The starting design is a nanobody directed at a bacterial WxcM-like domain-containing protein. It meets the target side-on, using framework residues as well as its three CDR loops. The structures and binding effects described here may be plausible, but all are computed and none is measured.

The target sequence: MKPIPKHSDERGFLIEFLREDENILNFKGQVYASTISPGDIRGNHYHNEKTEIFCVLKGKLKVLIQNINSNKVDEFILDGNKEDLDRLLVPPKFAHTFTNIGNEEVILLAWGNKVHNHEDPDQYEFIIKKQ

The starting nanobody: QVQLVETGGGSVQAGDSLTLSCAASERIDSLYFMGWYRQVPGKEREPVAALFISQGSTNYADSVEGRFTISRDNAKNTMYLRMSSLKPEDTAVYYCAAIKEQPGGGPTNYWGQGTQVTVSS

Residues are numbered sequentially along each chain, not by an antibody scheme. The nanobody's Tyr32, Phe33, Phe52 and Ile99 cover a nonpolar patch formed by target Leu89, Pro91 and Phe94. Framework residues Pro47, Ala61 and Asp62 lie along the target segment from Asn67 to Asn71. In CDR3, Glu101 pairs with target Arg87, while Pro107 and Asn109 both meet target Thr51 and Asn113. Each variant is compared with the parent sequence, meaning the best design up to that point.

The first variant has valine in place of Thr108 in CDR3, and its predicted affinity is higher. The swap exchanges a hydroxyl for a methyl group and keeps the branched shape. Either residue only grazes target Asn113, so the contacts do not explain the gain. Val108 joins the parent sequence.

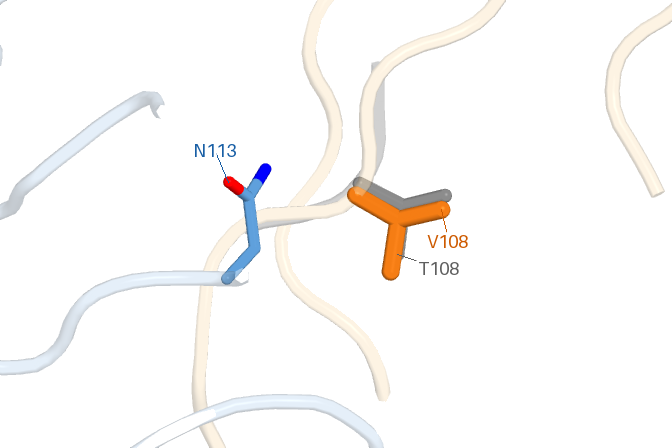
Valine in place of Thr108 beside target Asn113, with the old side chain in gray, the new one in orange and the target in blue. These views use one predicted model apiece and draw its polar contacts as dashes; only those that persist from model to model count as bonds in the text.

With aspartate in place of Tyr32 in CDR1 and threonine in place of Ser54 in CDR2, the nanobody is expected to be a stronger binder. Tyr32 rests against target Leu89; aspartate keeps that contact and adds a salt bridge to target Lys2. Ser54 has no stable partner in the parent sequence, whereas threonine leans on the same lysine. Binder Glu101 also gains contact with target Ile53. The new charge pair is a plausible cause, but neither swap is tested alone. Both are carried forward.

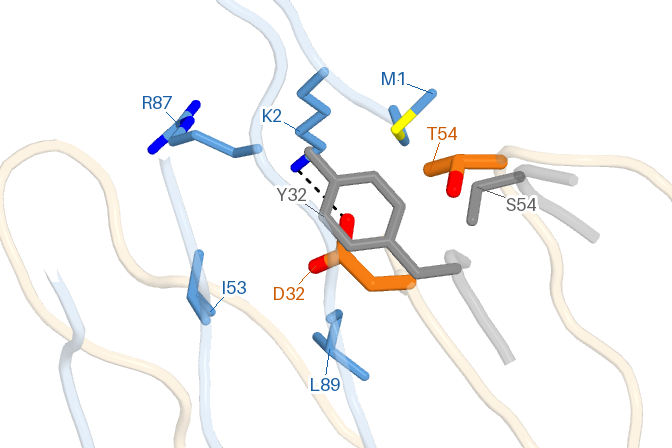
Aspartate in place of Tyr32 and threonine in place of Ser54, with target Met1, Lys2, Ile53, Arg87 and Leu89.

Tyrosine in place of Ala50 in CDR2 lowers the predicted affinity. Alanine already touches target Phe94, and tyrosine retains this while reaching target Asn67 and hydrogen bonding to it. Binder Pro47, however, loses its hold on target Ile68 and Asn69, including a backbone hydrogen bond. The large ring may make its new contacts at the price of pushing the framework off that loop. Ala50 stays.

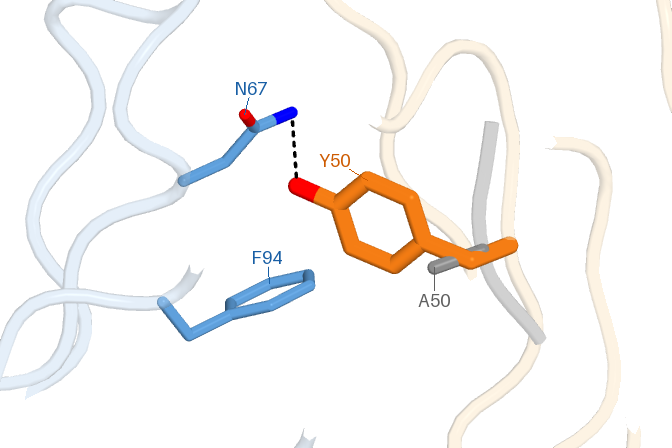
Tyrosine in place of Ala50, with target Asn67 and Phe94.

A variant with leucine in place of Gln55 in CDR2 and glutamine in place of Ile99 in CDR3 is expected to be a weaker binder. Leu55 settles against target Phe76, which Gln55 only brushes. Gln99 keeps the isoleucine's contacts with target Thr51 and Leu89 but gives up Pro91. Binder Asp32 and Thr54 also shift from target Lys2 to Met1, breaking the salt bridge. A polar amide may suit the nonpolar patch less well than isoleucine, though the effects of the swaps cannot be separated. Neither is kept.

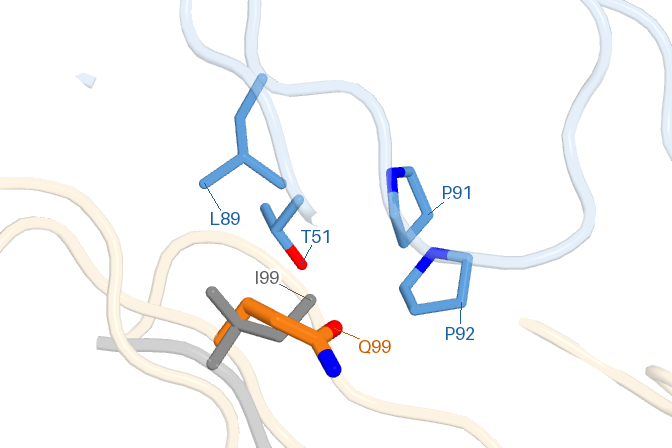
Glutamine in place of Ile99, with target Thr51, Leu89, Pro91 and Pro92.

Methionine in place of Phe52 in CDR2 leaves the predicted affinity essentially unchanged. The phenyl ring spans target Pro91 and Phe94, while methionine reaches only Phe94, which binder Phe33 now touches too. A flexible nonpolar chain, helped by its neighbor, seems to cover the patch about as well. The parent sequence retains Phe52.

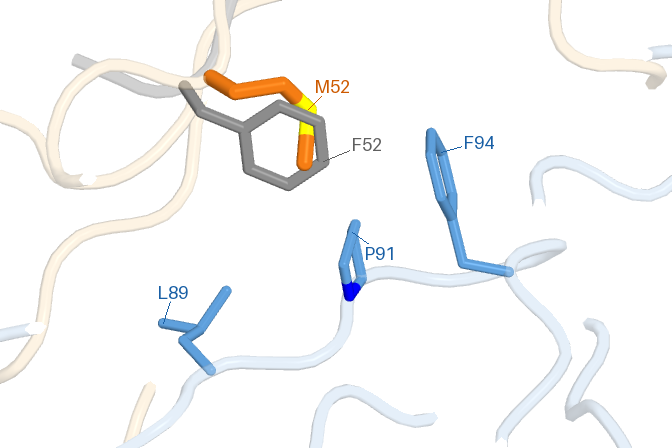
Methionine in place of Phe52, with target Leu89, Pro91 and Phe94.

With proline in place of Val108, predicted affinity is much lower. Proline, like valine, makes only glancing contact with target Asn113. The visible changes lie elsewhere: binder Asp32 and Thr54 trade target Lys2 for Met1, at the cost of the salt bridge, and binder Pro47 no longer rests on target Asn69. Proline restricts the backbone and removes an amide hydrogen, so it may distort CDR3 and alter how the whole domain sits. Valine remains.

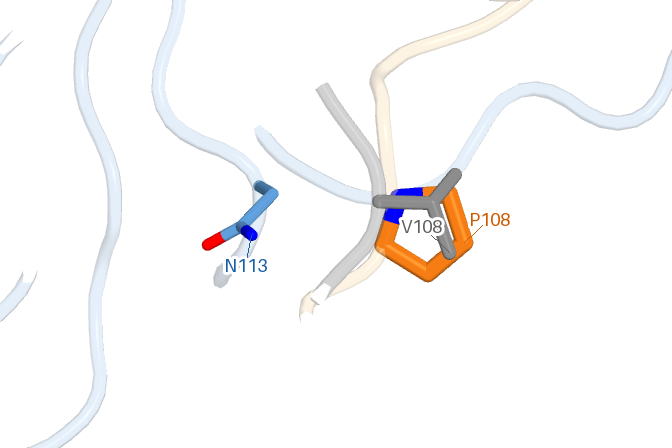
Proline in place of Val108, beside target Asn113.

Arginine in place of Ser57 in CDR2 is expected to make a stronger binder. Serine has no lasting contact with the target, but the longer arginine forms a salt bridge with target Asp74 and lies against Phe76. Nearby, binder Gln55 now engages target Leu88 and Leu89 and hydrogen bonds to the Leu89 backbone. Binder Pro47 and Thr54 lose some packing, apparently a tolerable cost. Arginine probably suits this strand because it offers both a charge for the acid and a broad surface for the aromatic ring. Arg57 enters the parent sequence.

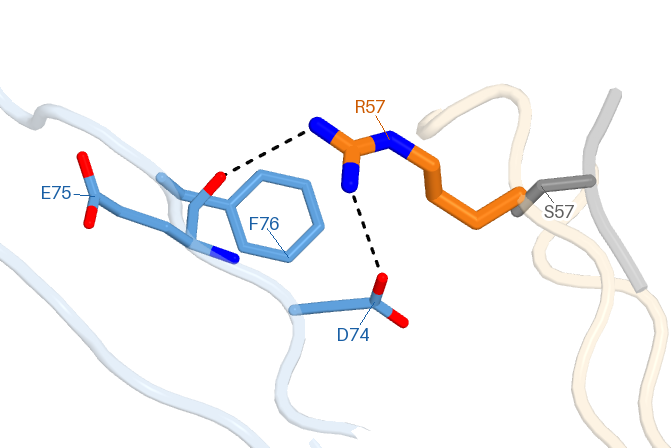
Arginine in place of Ser57, with target Asp74, Glu75 and Phe76.

The variant with valine in place of Asn59 in CDR2 has a lower predicted affinity. Both side chains touch target Phe94, but valine cannot reproduce the asparagine's hydrogen bond to target Asn67. The adjoining framework loosens too, as Tyr60 loses a backbone hydrogen bond to target Ser70 and Asp62 loses packing against target Asn71. The amide appears to help align this polar stretch, and it is retained.

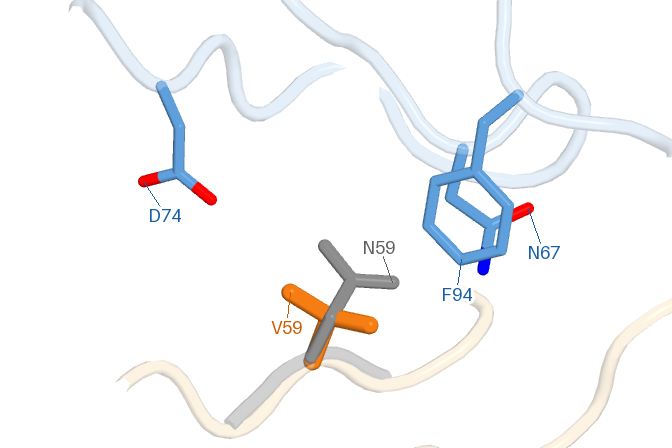
Valine in place of Asn59, with target Asn67, Asp74 and Phe94.

Carrying proline in place of Gly104 and arginine in place of Pro107, both in CDR3, the nanobody is expected to be a far weaker binder. In the parent sequence, Gly104 skims target Leu18, Arg19, Glu22 and Ile24, while Pro107 nestles against target Thr51, Ile53 and Asn113 and hydrogen bonds to Asn113 through its backbone. The variant cannot be placed reliably on the target, so its contacts are unknown. Stiffening the loop at one position or putting a long charged chain at the other could each be responsible. Both swaps are dropped.

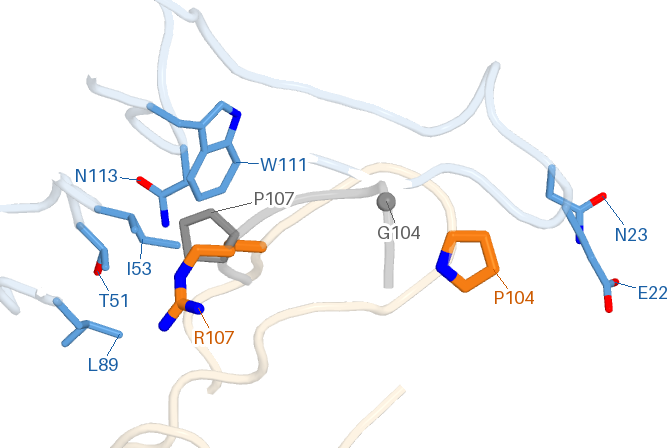
Arginine in place of Pro107 and proline in place of Gly104, with target Glu22, Asn23, Thr51, Ile53, Leu89, Trp111 and Asn113.

Leucine in place of Arg57, together with methionine in place of Asn109, gives a much lower predicted affinity. Leucine still touches target Asp74 and Phe76 but has no charge for the salt bridge. Asn109 hydrogen bonds to target Thr51, Asn113 and the backbone of Glu49, and methionine exchanges all of this for contact with target Pro92. Binder Gln55 also lets go of target Leu89. Nonpolar contact seems a poor substitute for these polar pairings, although this variant alone cannot apportion the loss. The parent sequence is unchanged.

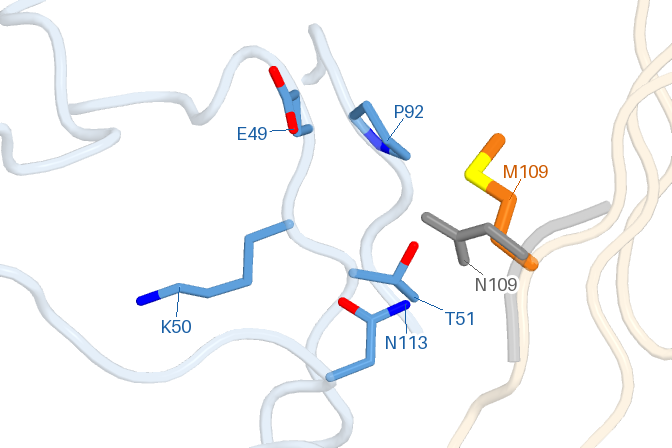
Methionine in place of Asn109, with target Glu49, Lys50, Thr51, Pro92 and Asn113.

With aspartate in place of Glu101 in CDR3, predicted affinity is lower. The shorter acid preserves the salt bridge to target Arg87 and the contact with Ile53, and both it and binder Asp32 now touch target Met1. Binder Gln55, meanwhile, loses target Leu88 and Leu89, including the backbone hydrogen bond. Holding the same charge pair with less reach may draw the nanobody out of position. Glutamate is kept.

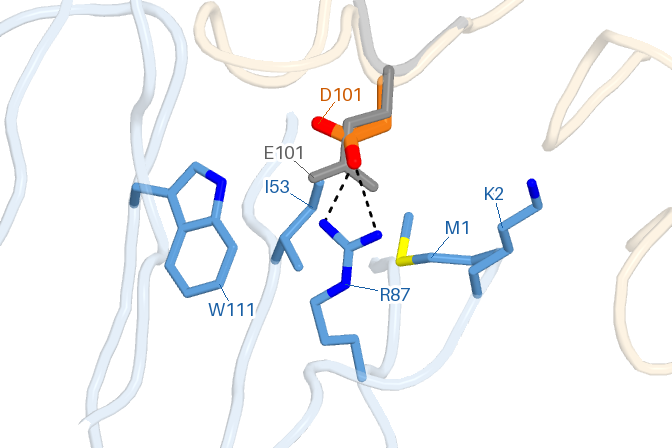
Aspartate in place of Glu101, with target Met1, Lys2, Ile53, Arg87 and Trp111.

A variant with tryptophan in place of Asn109 is expected to be a much weaker binder. No trustworthy arrangement of the complex emerges, so the new contacts cannot be described. The bulky indole probably neither fits the asparagine's space nor reproduces its hydrogen bonds to target Glu49, Thr51 and Asn113. Because the swap is made alone, the loss can be traced to this position. Asn109 stays.

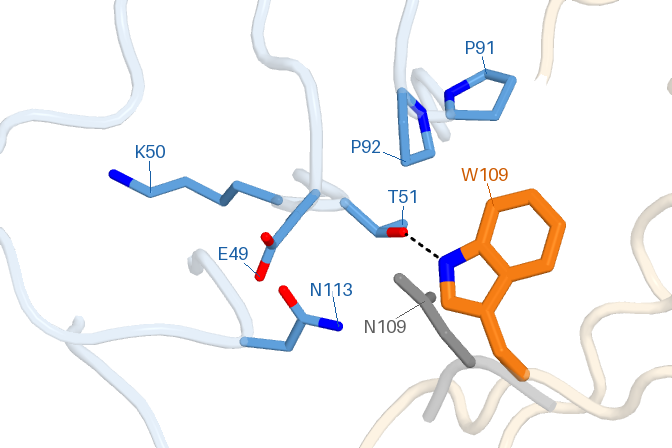
Tryptophan in place of Asn109, with target Glu49, Lys50, Thr51, Pro91, Pro92 and Asn113.

Combining arginine in place of Thr58 in CDR2 with leucine in place of Gln102 in CDR3 lowers the predicted affinity. Both positions are peripheral. Thr58 has no consistent partner and arginine merely brushes target Lys72, while leucine loses the glutamine's faint contact with target Asn23. Binder Gln55 again parts from target Leu88 and Leu89. Repulsion between arginine and lysine is possible, but the contacts do not single out either swap, and neither is adopted.

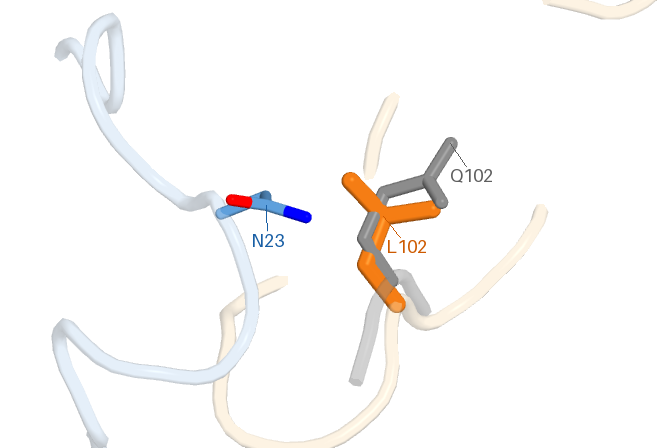
Leucine in place of Gln102, beside target Asn23.

Phenylalanine in place of Gln55 is expected to give a weaker binder. In the parent sequence, the glutamine lies among target Met1, Phe76, Leu88 and Leu89 and hydrogen bonds to the Leu89 backbone. The ring keeps only Phe76 and Leu88, and a new contact between binder Ala50 and target Phe94 does not make up the difference. Though lined with nonpolar side chains, this site seems to reward a group that can pair with the strand's backbone. Gln55 remains.

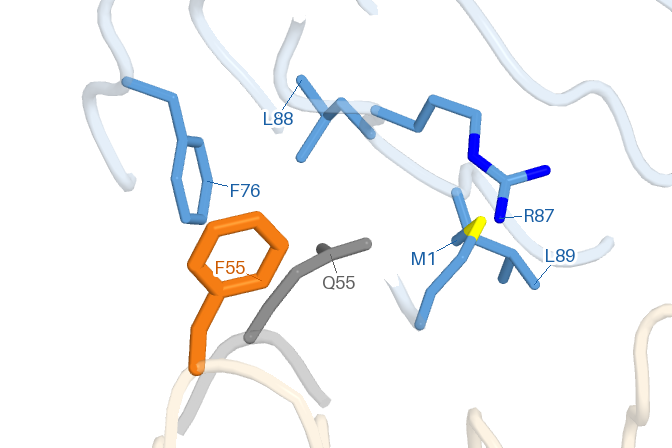
Phenylalanine in place of Gln55, with target Met1, Phe76, Arg87, Leu88 and Leu89.

With leucine in place of Arg57 as the only swap, predicted affinity is lower. Leucine touches target Asp74 without a salt bridge and here misses Phe76, while binder Gln55 loses the contacts with target Leu88 and Leu89 that arrived with the arginine. The drop is smaller than when Met109 accompanies this swap, which suggests that replacing Asn109 adds a penalty of its own. Arginine is retained.

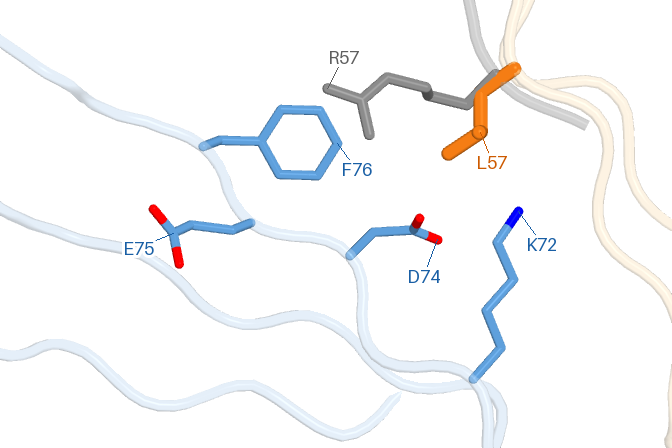
Leucine in place of Arg57, with target Lys72, Asp74, Glu75 and Phe76.

The variant with methionine in place of Gly105 and glycine in place of Asn109 is expected to be a far weaker binder. Gly105 hovers near target Asn23, Phe27 and Trp111, and methionine makes similarly faint contacts around target Asn23, Leu25 and Phe27. Gly109 loses the asparagine's hydrogen bonds and only grazes target Asn113, and binder Gln55 releases target Leu89. The missing amide is a likely cause, in keeping with the other swaps at position 109, but Met105 may contribute. Neither swap is carried forward.

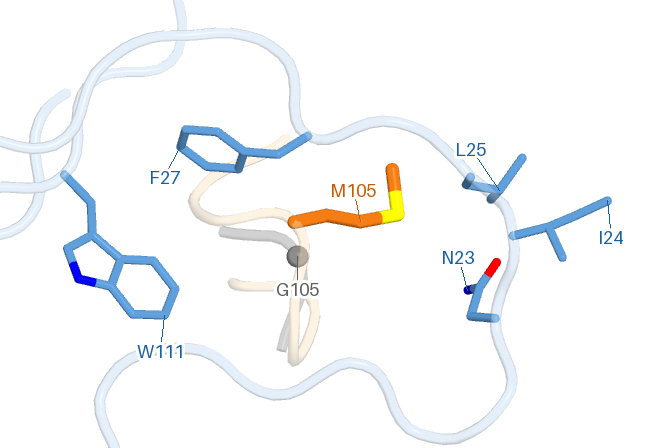
Methionine in place of Gly105, with target Asn23, Ile24, Leu25, Phe27 and Trp111.

The best design overall has aspartate in place of Tyr32, threonine in place of Ser54, arginine in place of Ser57 and valine in place of Thr108. Its predicted affinity is much higher than that of the starting nanobody, and its interface is modelled with confidence.

Its sequence: QVQLVETGGGSVQAGDSLTLSCAASERIDSLDFMGWYRQVPGKEREPVAALFITQGRTNYADSVEGRFTISRDNAKNTMYLRMSSLKPEDTAVYYCAAIKEQPGGGPVNYWGQGTQVTVSS

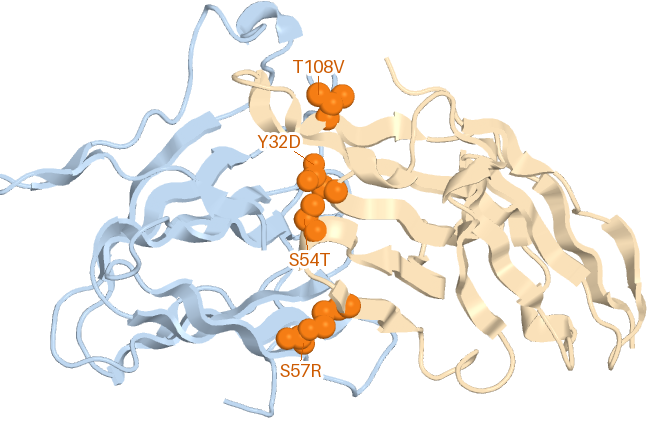
The whole final complex, with the target in pale blue, the nanobody in pale orange and the side chains that differ from the start as orange spheres.

Against this target, the predictions favor a nonpolar center surrounded by well-matched polar groups. Binder Phe33, Phe52 and Ile99 cover target Leu89, Pro91 and Phe94, with methionine about as good at position 52, and binder Pro107 fits against target Thr51 and Ile53. Around them, the favored charges are an acid at binder position 32 for target Lys2, arginine at 57 for target Asp74, and glutamate rather than aspartate at 101 for target Arg87. Amides are preferred at binder position 55 for the target's Leu89 backbone, at 59 for its Asn67, and above all at 109 for its Glu49, Thr51 and Asn113. Binder Thr54 meets the backbone of target Met1, valine is preferred at 108 despite scant contact, and the framework, notably Pro47, Asp62 and Glu65, holds the target segment from Asn67 to Lys72.

The predictions disfavor trading those amides or Arg57 for nonpolar side chains, putting a bulky ring at position 50, and introducing proline at 108. They also counsel caution over replacing Ile99, Pro107 or the CDR3 glycines at 104 and 105, although that evidence comes only from paired swaps.